Mutating a minibinder against a Microbacterium winged helix-turn-helix protein

The binder covered a mostly helical, leucine-rich surface of a winged helix-turn-helix domain-containing protein from Microbacterium. It was a 76-residue minibinder with three helices, the first of which supplied most of the contacts. All structures and binding effects described here were computed, not measured.

Target sequence: MPVYAVPSLSPEVERAINVLGANAARLAVLGFIARHPGSLVSEIAEGTGLAVGTVKIHVSALTALEVLDPDPAVSVPYADRRGRHTRYTARVDALTAHYRDLGKLLGLTK

Starting binder sequence: SSADERARHKRFLDRAMITFLFHLYEREQNGDASPSSEERELARRMFRVLARLKRAFDAGDARGFRDTLRRARAAS

The predicted pose of the binder on its target:
Amino acid sequence: MPVYAVPSLSPEVERAINVLGANAARLAVLGFIARHPGSLVSEIAEGTGLAVGTVKIHVSALTALEVLDPDPAVSVPYADRRGRHTRYTARVDALTAHYRDLGKLLGLTK
Amino acid sequence: SSADERARHKRFLDRAMITFLFHLYEREQNGDASPSSEERELARRMFRVLARLKRAFDAGDARGFRDTLRRARAAS
């Protein structure tokens, strides 16, 4: 019987997810894409152990939060896609910069 | 409108939470040296602010949400 596993998370990260009411699967999807730029939904599903439909929901939400770059972009008309499946890259440098900016915005750093 | 403000609070909170959690997650996945005491304190303080924002948001407390942001910025 196949075992579907969300990537192992430390107790610290799991507690933070639970307190913030966040989605562990969505974080795992983002983490996978960060390590595998240009991933297809099928590749993300295989790597995370999540169903394809679940992955589609998460990449859509992450794209709306502007932490992923879909290729082709969501604005590209279907005719211009030529049947290509979307590949996702994580905006890792933006996420790193935003973490520092968040610290400043919240008055936690200088 | 109040619906517009709630949508702005949700977007801010959702983006802030994923940014914070990704930071913690990547630190563990990279296997780098343990975080400094300064890095741990920053993460702890950020977590407390985000948790307060989340509680205010879930309660529909827009004033509490705004006040939490104001107090966090003023404490710097």

Each variant was built from, and compared with, the parent sequence, meaning the best design up to that point. Mutations always refer to the binder.

In silico, the F47Y+L50A+R73M variant's affinity declined sharply relative to the parent sequence. Binder Phe47 had rested on target Ala16, Val19 and Leu20, but tyrosine lost Leu20, which Ala50 now touched. Met73 stayed against target Leu105 without arginine's hydrogen bond to its backbone. A hydroxyl may have suited the nonpolar patch at position 47 poorly, though the mutations were not separated.

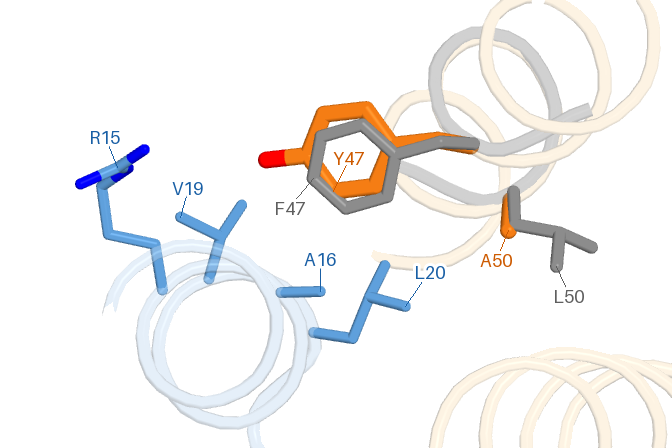
F47Y+L50A beside target Ala16, Val19 and Leu20, with old side chains gray, new ones orange and target residues blue. Here and below, any dashes link polar atoms that lie close in one sampled model; only those that persist from model to model count as bonds in the text.

The R11Q+L21F+S76T variant looked like a worse binder than the parent sequence in the predictions. Binder Phe21 kept leucine's contacts with target Ala16, Ile17, Leu20 and Leu27 and added Ala22. Gln11 gave up a marginal contact with target Leu65, and Thr76 stayed on target Gly107. The ring may have been too bulky for a site that leucine already filled.

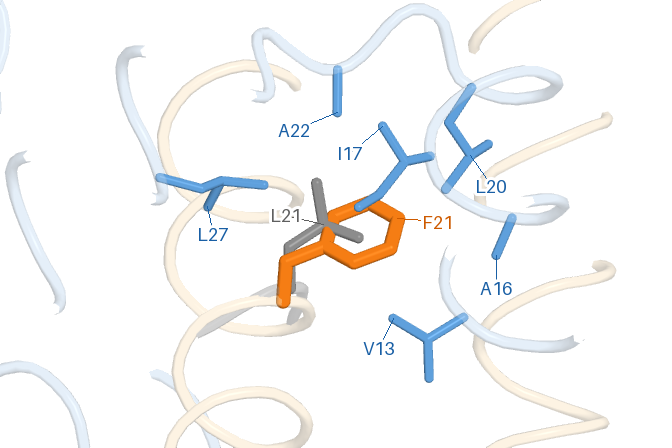
L21F among target Ala16, Ile17, Leu20, Ala22 and Leu27.

Assessed against the target, T19Q+R27K was predicted to bind less strongly than the parent sequence. Binder Gln19 preserved threonine's hydrogen bond to target His98 but left Tyr99, while Lys27 lost arginine's salt bridge to target Glu12. A compact, branched side chain may have fitted position 19 better than a long, flexible one.

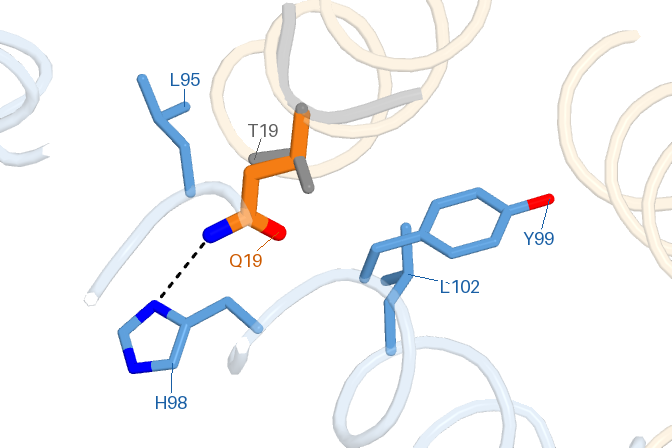
T19Q near target Leu95, His98, Tyr99 and Leu102.

A quick computational pass on H23F+Y25Q+E28W suggested that it was binding-neutral. Binder Phe23 extended histidine's contact with target Tyr99 to Leu95 and Thr96. Gln25 traded tyrosine's hydrogen bond with target Arg35 for one to the Ser8 backbone. Trp28 removed both a hydrogen bond to target Ser10 and a negative charge near Glu12. Gains and losses may have cancelled.

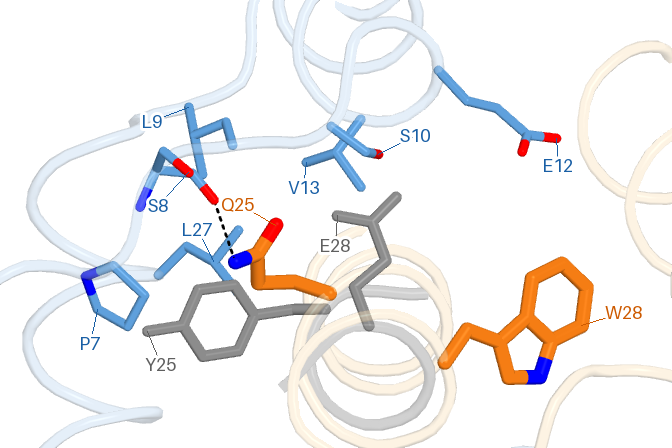
Y25Q+E28W beside target Ser8, Leu9, Ser10, Glu12 and Val13.

Binding was modelled for L24R+M46Q, which hurt it. Binder Arg24 formed a salt bridge with target Glu12, which leucine had only grazed, but binder Arg27 lost its own bridge there. Gln46 kept methionine's contacts with target Leu102 and Leu108 and exchanged Tyr99 for Leu106. Placing a polar amide among leucines was a plausible cost, since it would shed water without finding new hydrogen bonds.

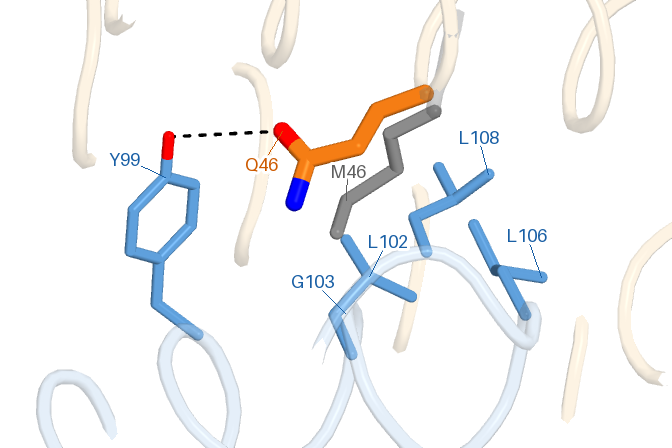
M46Q among target Tyr99, Leu102, Leu106 and Leu108.

Under L21F+E28D+R73L, predicted binding to the target was worse. Binder Phe21 again reached target Ala22, Asp28 retained the hydrogen bond to target Ser10, and Leu73 lost the one to the backbone of target Leu105. A second decline involving Phe21 strengthened the suspicion of crowding without proving it.

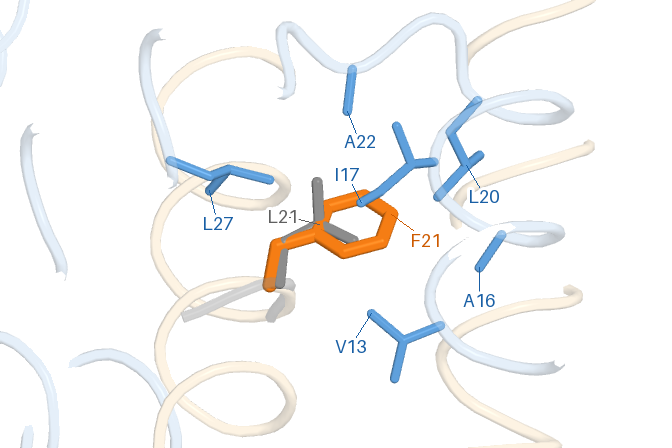
L21F with target Ala16, Ile17, Leu20, Ala22 and Leu27.

The computed affinity of A16L+R27K+E28D was on par with the parent sequence. Binder Leu16 reached target Leu106 as well as Leu102, and Asp28 added a hydrogen bond to the backbone of target Ser10. Lys27 again made no lasting contact, and binder Phe12, Asp14 and Arg15 lost some packing, perhaps offsetting the additions.

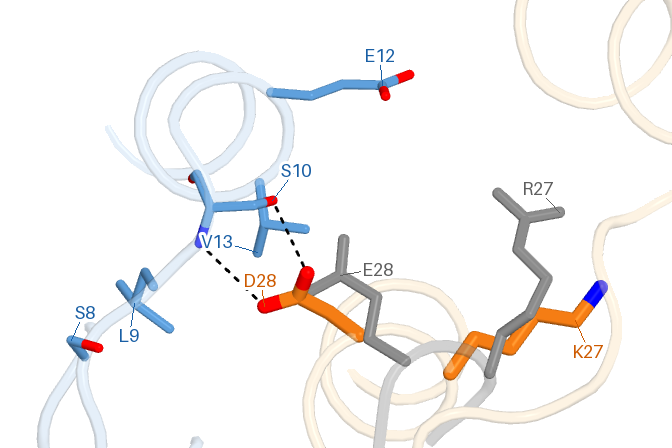
E28D+R27K near target Ser10, Glu12 and Val13.

The R15Y+F20L+K54L variant looked like a far worse binder when modelled. Binder Tyr15 replaced arginine's hydrogen bond to the backbone of target Leu65 with one to His98. The binder's new Leu20 settled against target Tyr99, which phenylalanine had only brushed, and Leu54 kept lysine's contact with target Leu20. These modest shifts did not explain so large a decline.

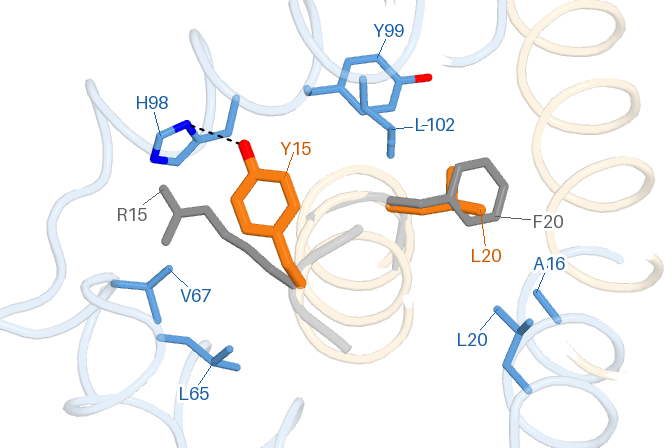
R15Y+F20L beside target Leu20, Leu65, His98 and Tyr99.

When H23K+E28A was assessed, it was predicted to bind more strongly than the parent sequence. Binder Lys23 lay against target Tyr99 as histidine had. Ala28 gave up the hydrogen bond to target Ser10 but removed a carboxylate close to target Glu12, and binder Arg27 lost its salt bridge. Relief of repulsion may have contributed, although earlier variants had also relieved it without an overall gain. Both mutations were carried into the new parent sequence.

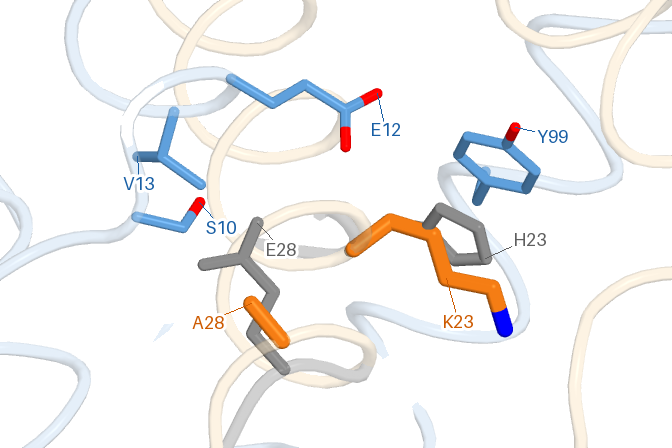
E28A+H23K with target Ser10, Glu12, Val13 and Tyr99.

On a quick computational pass, F47Y+S76L seemed to hurt binding. Binder Leu76 touched target Gly107 as serine had, whereas Tyr47 once more lost target Leu20. Both tyrosine variants had now declined, consistent with a hydroxyl being unwelcome on this hydrophobic patch.

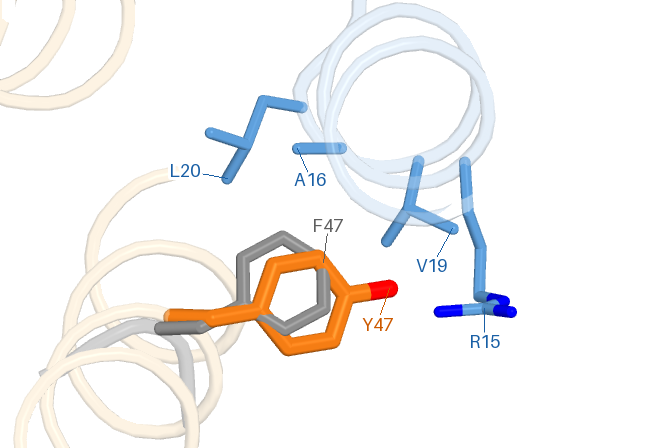
F47Y against target Ala16, Val19 and Leu20.

Binding was computed for R15L+T19V+V49I, which helped it. In the parent sequence, binder Arg15 had hydrogen-bonded to target His98, whereas Leu15 packed between target Leu65 and His98. Val19 kept threonine's shape and its contacts with target His98 and Tyr99, with a methyl in place of the hydroxyl. Ile49 reached beyond target Leu106 to Leu108. Better hydrophobic matching was the likely reason, though no single mutation could be credited. All three entered the parent sequence.

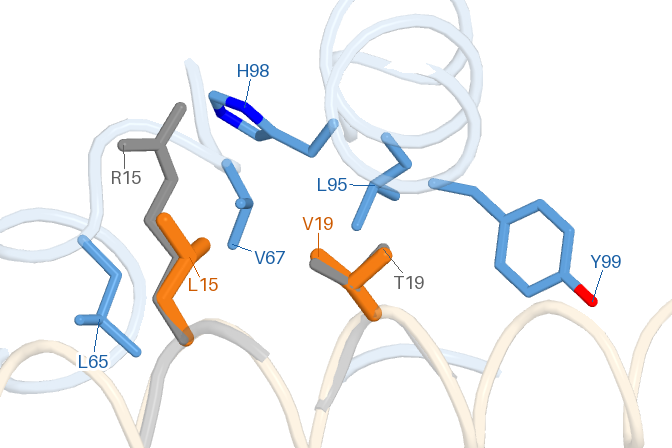
T19V+R15L beside target Leu65, His98 and Tyr99.

Under F47L+R73A, modelled binding was essentially unaffected. Binder Leu47 covered target Ala16, Val19 and Leu20 just as phenylalanine had, suggesting that the ring was dispensable. Ala73 only skimmed target Leu105, where arginine had packed, so that contact apparently contributed little.

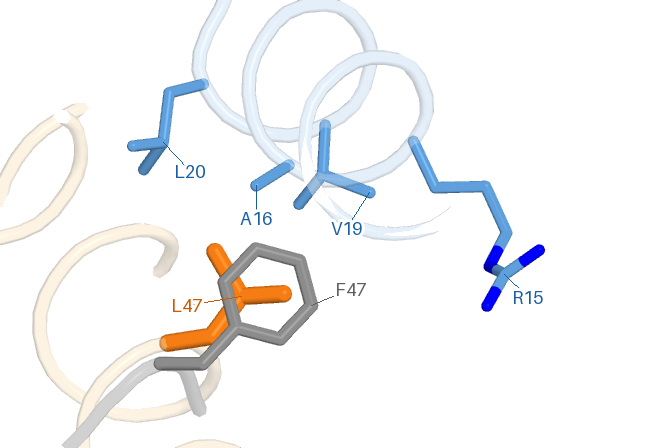
F47L beside target Ala16, Val19 and Leu20.

In silico, the M17T+F47L variant's affinity was level with the parent sequence. Binder Thr17 retained methionine's contact with target Leu20, and Leu47 again held its patch. Binder Leu21 slipped off target Leu20 while binder Ile18 gained target Leu62, with no evident net effect.

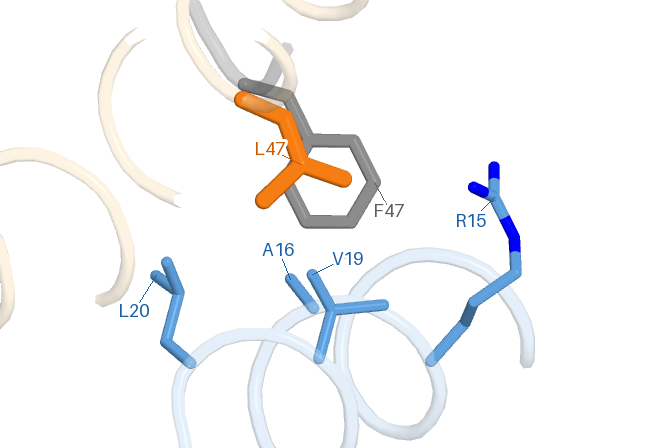
F47L near target Arg15, Ala16, Val19 and Leu20.

The M17T+R73A variant looked like neither a better nor a worse binder in the predictions. Binder Thr17 still met target Leu20, and Ala73 had only glancing contact with target Leu105 through Gly107. Neither position seemed to need its long side chain.

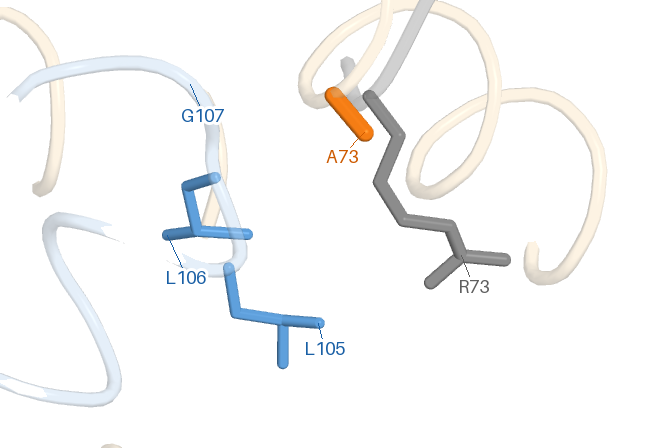
R73A beside target Leu105, Leu106 and Gly107.

Assessed next, L15E+L24F+Y25R was expected to bind less strongly than the parent sequence. Binder Glu15 lost most of leucine's packing against target Leu65 and His98. Arg25 bonded to the backbone of target Leu27 but put a positive charge near target Arg35, tyrosine's former hydrogen-bond partner. Either new charge could have outweighed the wider contact of Phe24, which spread from target Glu12 onto Val13 and Ala16.

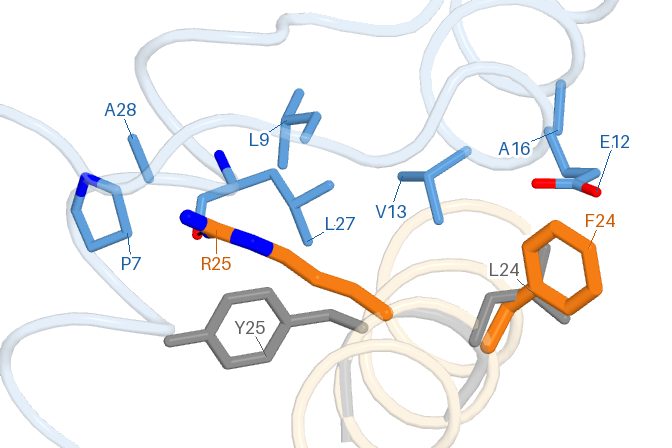
Y25R+L24F among target Leu9, Glu12, Val13, Ala16 and Leu27.

A quick calculation on Q29E+F47L made it seem binding-neutral. Binder Glu29, like glutamine, hardly reached target Arg35, so the opposite charges formed no salt bridge. Leu47 again reproduced phenylalanine's contacts.

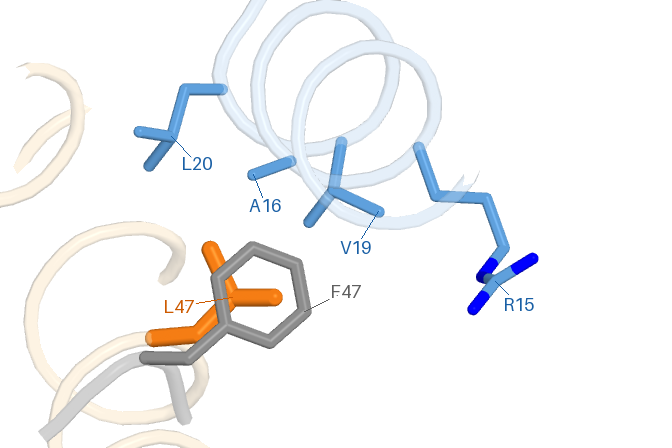
F47L with target Ala16, Val19 and Leu20.

Binding was modelled for Y25L+F47L+R48E, which neither helped nor hurt. Binder Leu25 kept target Leu27 but lost Leu9, Gly31 and the hydrogen bond to Arg35, suggesting that this bond was not essential. Leu47 behaved as before, and position 48 made no persistent contact with either charge.

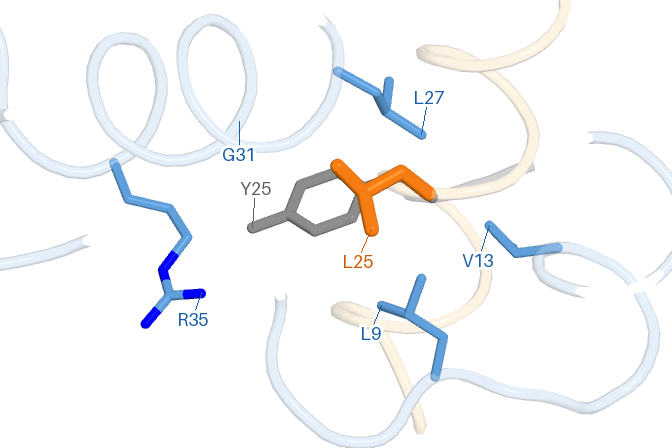
Y25L near target Leu9, Leu27, Gly31 and Arg35.

The best design overall was R15L+T19V+H23K+E28A+V49I, which was predicted to bind better than the starting design and had a confidently modelled interface.

Final binder sequence: SSADERARHKRFLDLAMIVFLFKLYERAQNGDASPSSEERELARRMFRILARLKRAFDAGDARGFRDTLRRARAAS

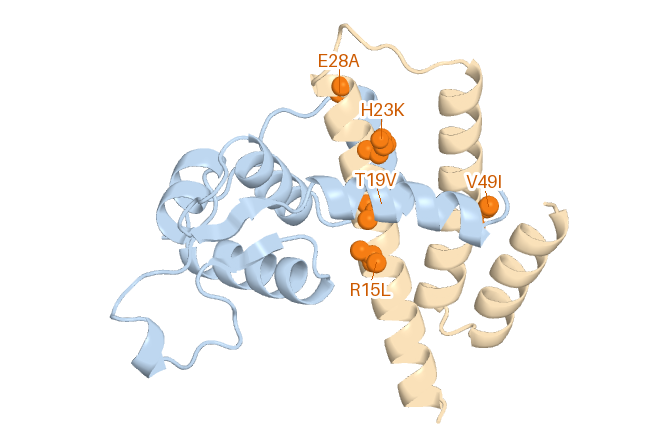
The final complex, with the target pale blue, the binder pale orange and side chains that differ from the start as orange spheres.

The predictions favored a broad hydrophobic face on the binder. On its first helix, Ile18, Leu21 and Phe22 covered the region around target Leu20, Leu27 and Leu30, although positions 18 and 22 were never varied. Leu15 and Val19 by target His98, together with Ile49 by target Leu106 and Leu108, were favored as a nonpolar set. Lys23 on target Tyr99 and a small, neutral Ala28 near target Glu12 were favored as a pair. On the second helix, the preferred residues were methionine at 46 and phenylalanine or leucine at 47. Binder positions 17 and 73 tolerated smaller side chains, and position 25 accepted uncharged tyrosine, glutamine or leucine.

The features to avoid were all inferred from combined mutations. The predictions disfavored variants with a hydroxyl at binder position 47, an aromatic ring at 21, glutamine at 19 or 46, tyrosine or glutamate at 15, or a positive charge at 25 facing target Arg35. Overall, they favored nonpolar side chains sized to this leucine-rich surface over additional hydrogen bonds or salt bridges.